# Reading a minibinder interface through its side chains

How do you grip a surface that mixes exposed carboxylates with greasy side chains, much of it on loops? A partner has to cover the nonpolar parts while repaying polar groups for the water they lose. That is the problem posed by our target, a DUF2442 domain-containing protein from Chloroflexota.

Here is the target sequence: MVWIVDAKYVKDYQIWLRFNDNTEKIIDFKQKIFSENRRIFMPLKDMEYFKQVFLNRDSDTIQWPNGADIAPETLYGWQPIPVLQREPAM

And here is the starting minibinder, 88 residues long: QSRLEQIKAQIREFIRIAEILLKRAEKFKAKTKEQKKMKAIMIHYLKKTIARLKRLLVEPNSDIEELYGGGKYSLASVFKEIEKFLKQ

In silico complex, binder last:
Amino acid sequence: MVWIVDAKYVKDYQIWLRFNDNTEKIIDFKQKIFSENRRIFMPLKDMEYFKQVFLNRDSDTIQWPNGADIAPETLYGWQPIPVLQREPAM
Amino acid sequence: QSRLEQIKAQIREFIRIAEILLKRAEKFKAKTKEQKKMKAIMIHYLKKTIARLKRLLVEPNSDIEELYGGGKYSLASVFKEIEKFLKQ
């Protein structure tokens, strides 16, 4: 059982996540977003809209202003970007 | 439209199961520190999941992959693990 305890936009289509087990990931959403055909996710192709991601405290997952969200379990199963390609948290 | 009603029906069923499991988890008499910790985790998880599912029922176009399949991160798999814990 997992939920998100913290989330931050990093750059491009990348979001940093921390889960309730203290696992931290940076996930690159670009491939998912540009292969997605559901209407509620279409605005996420615009990077300025993608940056508006926030942590919804009612559901403990990331959400965008139009109501699009992704289940914490789905995010937990995704592969993070390799550590050597990450920029330092600043 | 029929696809949308199928999705909503599945969301309603997951809400129904989650609410049953939440009531059982709240009544579960945890005796050990590990059981008390797991009980708290399950209650938190079930409450947050119910809130998300109720919002998805209004707007079911979000990611719903967790509603289908037998992967370890699916709601069906997680609910099965919760039920197993509550039977001990």
């Amino acid at each position: 059982m997992v939920w998100i305890v913290d989330a931050k936009y990093v750059k491009d289509y990348q979001i940093w996540l921390r889960f309730n087990d203290n696992t931290e990931k940076i996930i690159d959403f670009k491939q998912k977003i540009f292969s997605e055909n559901r209407r509620i996710f279409m605005p996420l192709k615009d990077m300025e809209y993608f940056k508006q991601v926030f942590l919804n405290r009612d559901s403990d997952t990331i959400q965008w202003p139009n109501g699009a969200d992704i289940a914490p379990e789905t995010l937990y199963g995704w592969q993070p970007i390799p550590v050597l390609q990450r920029e330092p948290a600043m | 439209q029929s696809r949308l009603e199928q999705i909503k029906a599945q969301i309603r069923e997951f809400i129904r199961i989650a609410e049953i499991l939440l009531k059982r988890a709240e009544k579960f008499k945890a005796k050990t520190k590990e059981q008390k910790k797991m009980k708290a985790i399950m209650i938190h998880y079930l409450k947050k999941t119910i809130a998300r599912l109720k919002r998805l029922l209004v707007e079911p176009n979000s990611d719903i992959e967790e509603l289908y399949g037998g992967g370890k991160y699916s709601l069906a798999s997680v609910f099965k693990e919760i039920e197993k814990f509550l039977k001990q």

Every structure and effect here comes from comparing computer-predicted interfaces, and none is measured. Mutations are always in the binder, and each candidate is built from and compared with the best design so far, which we call the reference.

## 1. K47E

When you put K47E into the binder, predicted affinity for the target holds. This helix 2 position makes no lasting target contact as lysine or glutamate, which probably explains why reversing its charge matters so little. We keep the reference.

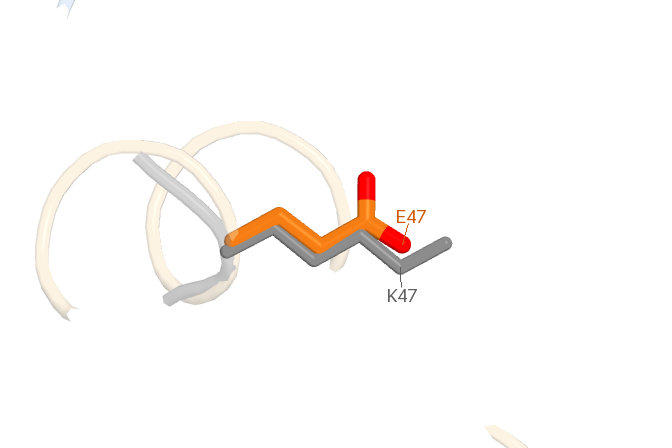
K47E, with no target residue near enough to draw; in the close-ups, old side chains are gray, new ones orange and target residues blue. Only one of the repeated predictions is pictured each time, with dashes for its possible hydrogen bonds; the discussion ignores those that don't recur across predictions.

## 2. I41R+R52Q+Y73R

I41R+R52Q+Y73R strongly disfavors predicted binding. In the reference, binder Ile41 lies against target Met1 and Trp3, Arg52 forms a salt bridge with target Asp69, and Tyr73 rests on target Glu73, Tyr76 and Gly77.

The candidate has no reliable placement on the target. Adding charge at packing sites and removing it from an ion pair could both hurt, but we cannot separate them. All three are dropped.

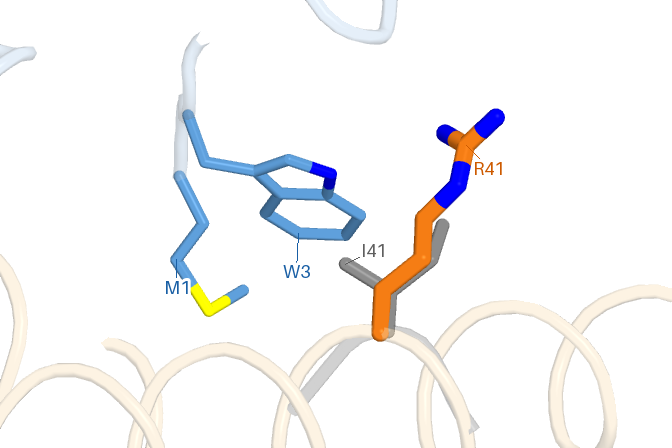
I41R near target Met1 and Trp3, with the candidate laid onto the reference pose.

## 3. R55K+L56Q+D63G

Computationally, the binder carrying R55K+L56Q+D63G binds less well than the reference. In helix 2, Lys55 keeps arginine's links to target Asp69 and the Gly67 backbone, and Gln56 adds a hydrogen bond to Asp69. In helix 3, Gly63 gives up the aspartate's contact with target Ile70.

Lost packing or glycine's poor helix propensity might outweigh the new bond, though no single mutation can be blamed. The reference stays.

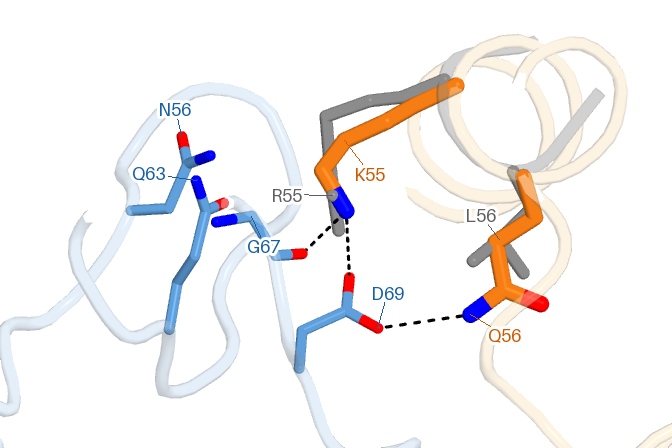
R55K and L56Q beside target Asn56, Gln63, Gly67 and Asp69.

## 4. R55K

Put in R55K alone, and predicted affinity falls sharply. Lysine still reaches target Asp69 and the Gly67 backbone, so the contacts hardly explain the loss. Perhaps arginine's flat guanidinium group serves both partners with better geometry. The previous candidate fared less badly, suggesting that its other mutations partly compensated. Arginine stays.

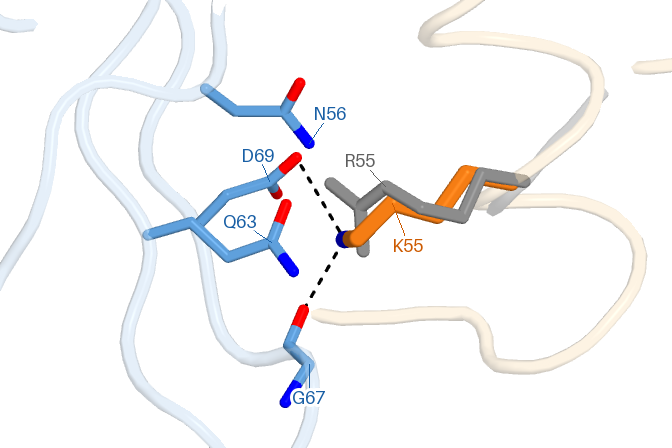
R55K beside target Asn56, Gln63, Gly67 and Asp69.

## 5. Y45F+R52I+S62Y

Y45F+R52I+S62Y weighs heavily against binding in the prediction, and no dependable pose emerges. These mutations remove the binder's Tyr45 hydroxyl, which bonds to target Glu73, and the Arg52 charge, which pairs with target Asp69. They also put a bulky ring where Ser62 bonds to Asp69. Any of these could contribute, and none is kept.

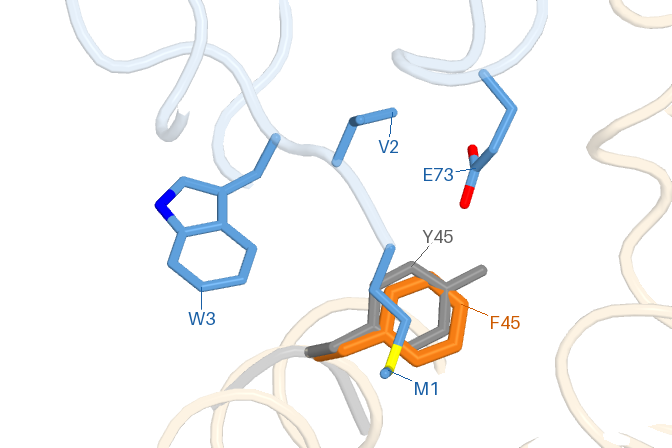
Y45F near target Met1, Val2, Trp3 and Glu73, with the candidate laid onto the reference pose.

## 6. M42A+D63S+Y73F

With M42A+D63S+Y73F, the binder is computed to bind better than the reference. Ala42 only grazes target Met1, which the methionine lay against, and Ser63 lets go of target Ile70. The loop ring at binder position 73 shifts from target Tyr76 and Gly77 toward Ala71, staying in touch with Glu73.

Shedding a negative charge near an acidic surface may help, as may the reseated ring. The credit belongs to the set, which becomes our reference.

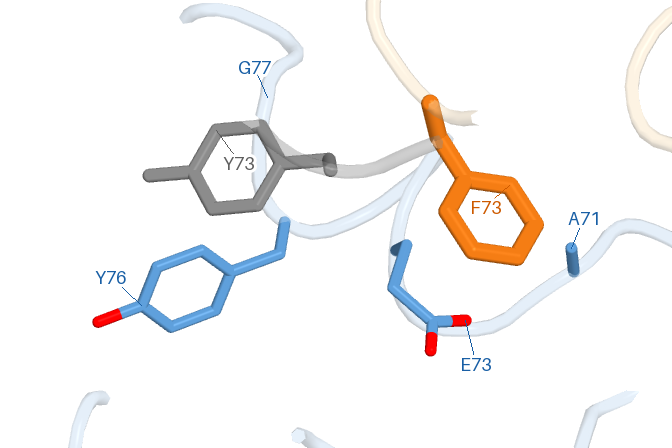
Y73F among target Ala71, Glu73, Tyr76 and Gly77.

## 7. I41T+H44Y

When you introduce I41T+H44Y, predicted affinity drops steeply. Both helix 2 positions still touch the target, but threonine offers target Met1 and Trp3 less nonpolar surface than isoleucine. Binder His44 hydrogen-bonds to both target Trp3 and Asp60, whereas tyrosine keeps only the bond to Asp60. Either change may spoil the fit around the tryptophan, and we keep neither.

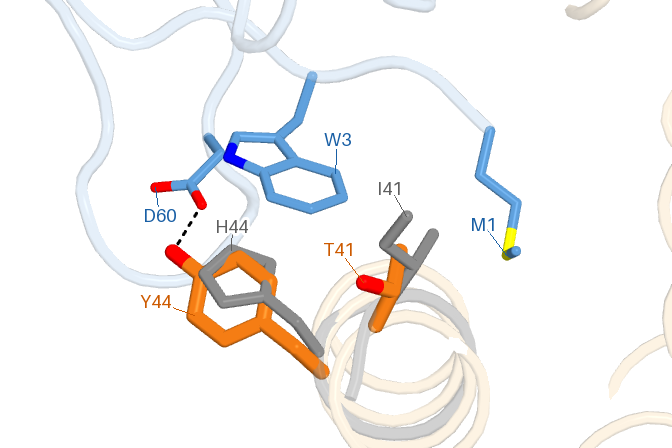
H44Y and I41T against target Met1, Trp3 and Asp60.

## 8. E65K

E65K, in helix 3, disfavors modelled binding. The glutamate merely brushes target Arg38, and the lysine makes no steady contact. With so little touching, a longer-range explanation is plausible: target Arg38 and Arg39 may prefer a negative neighbor. Glutamate stays.

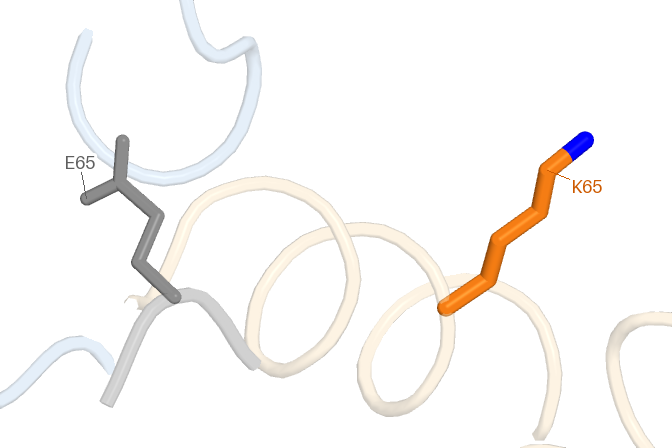
E65K, with the earlier binder laid onto the new pose and no target residue close enough to draw.

## 9. E59L+S74N

Computationally, the binder carrying E59L+S74N compares favorably with the reference. Both positions lie in loops. Glu59 skims target Asn66 and Gly67, leucine skims only Gly67, and neither residue at 74 holds a target contact. The contacts do not account for the gain, which might come from loop shape or the lost charge. We carry both forward.

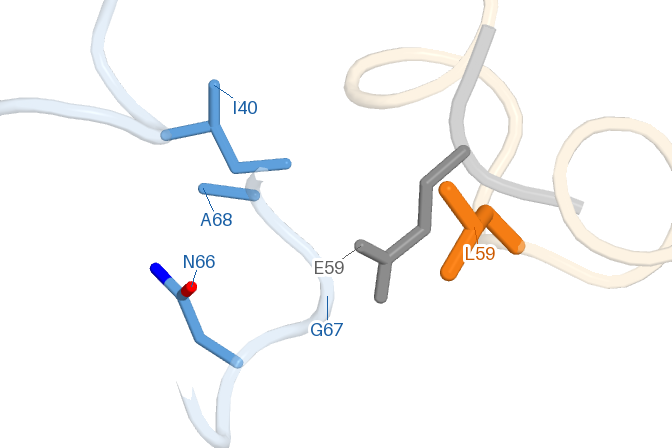
E59L near target Ile40, Asn66, Gly67 and Ala68.

## 10. R52K+V78L

Put R52K+V78L into the binder, and predicted affinity plunges, leaving no trustworthy pose. In the reference, Arg52 pairs with target Asp69 and lies against Ala71, while Val78, in helix 4, meets target Met1. Lysine preserves the charge but changes the shape, and leucine adds bulk.

Every replacement of Arg52 so far has gone with a large loss, though always alongside other mutations. The reference stands.

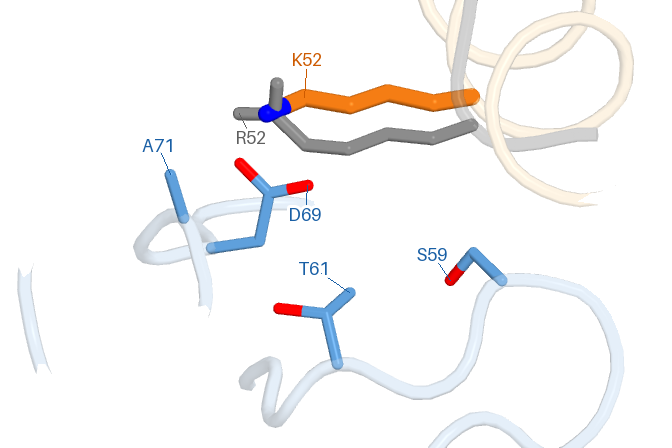
R52K beside target Ser59, Thr61, Asp69 and Ala71.

## 11. Y45L+R55T

Y45L+R55T strongly disfavors computed binding, and the model cannot place the binder with confidence. Leucine removes the ring that spans target Met1, Trp3 and Glu73. Threonine is uncharged and probably too short to reach target Gln63, Gly67 and Asp69 as Arg55 does. R55K makes position 55 a likely suspect, but the ring may matter too. We discard both.

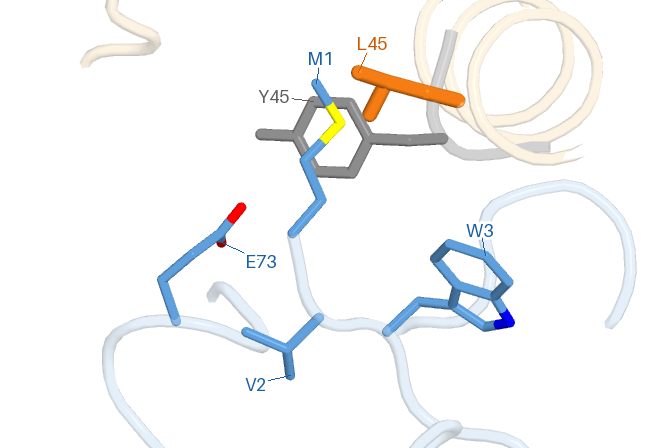
Y45L near target Met1, Val2, Trp3 and Glu73.

## 12. Y45F

In the computation, the binder carrying Y45F binds about as well as the reference. Phenylalanine loses the hydrogen bond and contact with target Glu73 but still covers Met1 and Trp3. So the hydroxyl appears dispensable here, perhaps because water can take its place. This points toward the other mutations in candidate 5, although the background has changed. With no gain, tyrosine stays.

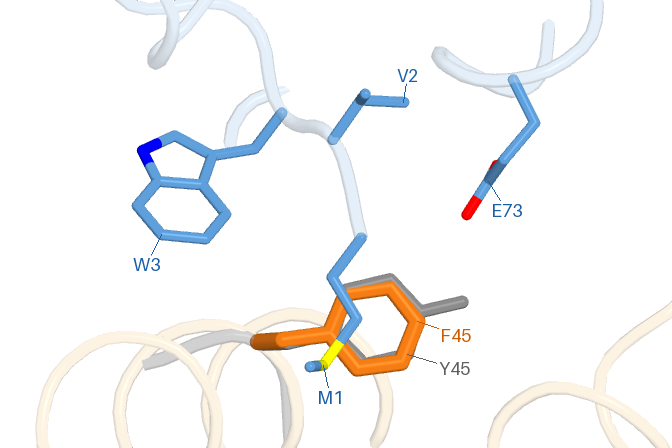
Y45F against target Met1, Val2, Trp3 and Glu73.

## 13. K72D

When you put K72D into the binder, predicted affinity rises. The lysine in this loop has no stable target contact. Aspartate nestles against target Ile70 and Ala71 and hydrogen-bonds to the Ala71 backbone and to Thr74.

Notice that it also comes close to target Asp69, a like charge. The new bonds apparently outweigh that repulsion, so net charge alone would mislead us. This is the new reference.

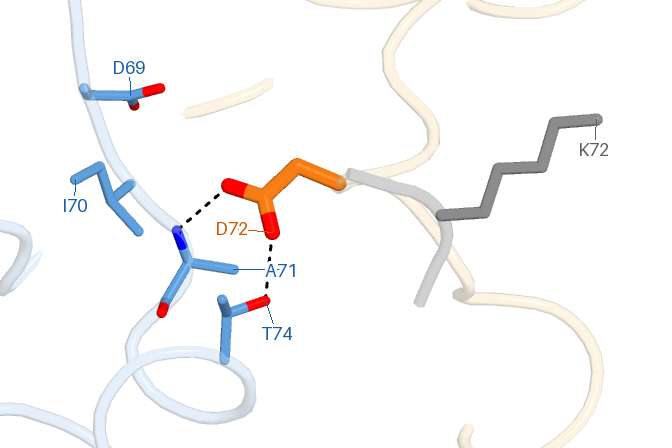
K72D beside target Asp69, Ile70, Ala71 and Thr74.

## 14. L59K+I82V

L59K+I82V works against predicted binding. Lys59 gains a hydrogen bond to the backbone of target Gly67, and the smaller Val82 still meets target Met1. However, binder Arg55 loses its own bond to that backbone and its packing against target Gln63, while binder Ala51 leaves target Asp58. Lysine may be displacing a more useful partner, though valine's share is unknown. Neither is kept.

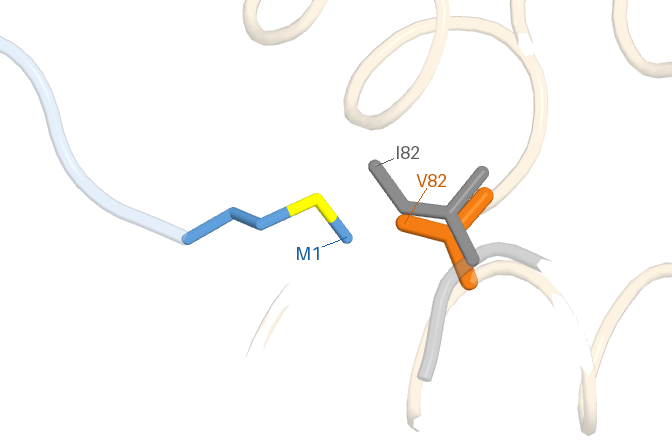
I82V next to target Met1.

## 15. K48L

Computationally, the binder carrying K48L binds less favorably than the reference. Lys48, in helix 2, forms a salt bridge with target Asp60 and a hydrogen bond to the Arg57 backbone. Leucine can make neither, although it touches target Trp3, Ser59 and Asp60. Binder His44 also loses its bonds to Trp3 and Asp60, suggesting that the lysine organizes a polar network. We keep it.

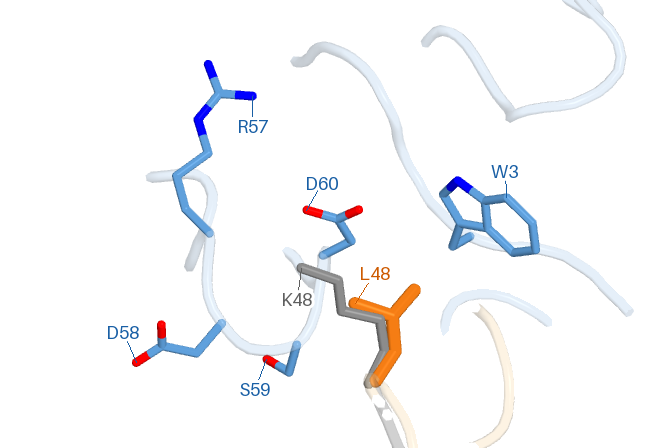
K48L among target Trp3, Arg57, Asp58, Ser59 and Asp60.

## 16. I41M

Put in I41M, and predicted affinity is about unchanged. Methionine covers target Met1 and Trp3 as isoleucine does, although binder Val78 loses touch with Met1. The position seems to accept more than one nonpolar shape. The reference stays.

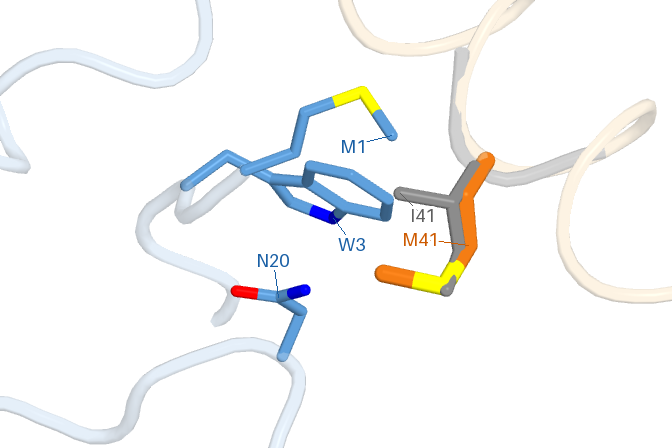
I41M near target Met1, Trp3 and Asn20.

## What this target wants

The best design is candidate 13, carrying M42A+E59L+D63S+K72D+Y73F+S74N, and it is predicted to bind far better than the start.

Its sequence is: QSRLEQIKAQIREFIRIAEILLKRAEKFKAKTKEQKKMKAIAIHYLKKTIARLKRLLVLPNSSIEELYGGGDFNLASVFKEIEKFLKQ

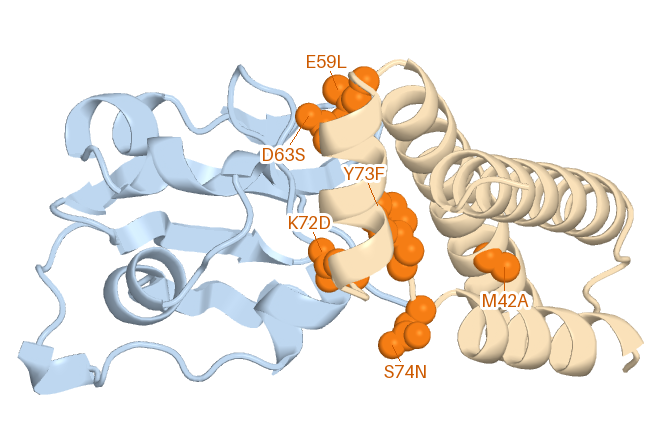
The final complex, with the target pale blue, the binder pale orange and the side chains changed from the start as orange spheres.

The predictions favor nonpolar cover for target Met1 and Trp3: isoleucine or methionine at binder position 41 and an aromatic ring at 45, with Val78 and Ile82 alongside. They favor polar partners for the aspartates, with binder His44 and Lys48 facing target Asp60, and Arg52 and Arg55 facing Asp69. The evidence is direct for positions 48 and 55, while 44 and 52 were only changed in combinations.

At the edge, they favor aspartate at binder position 72, bonding to target Ala71 and Thr74, and glutamate over lysine at 65. In the final model, binder Glu66 and Leu67 also engage the target from Arg38 to Phe41, though neither was mutated.

The predictions caution against treating lysine as a substitute for Arg55, trading the Lys48 salt bridge for nonpolar contact and, more tentatively, making position 41 polar or adding a bond that displaces an existing one.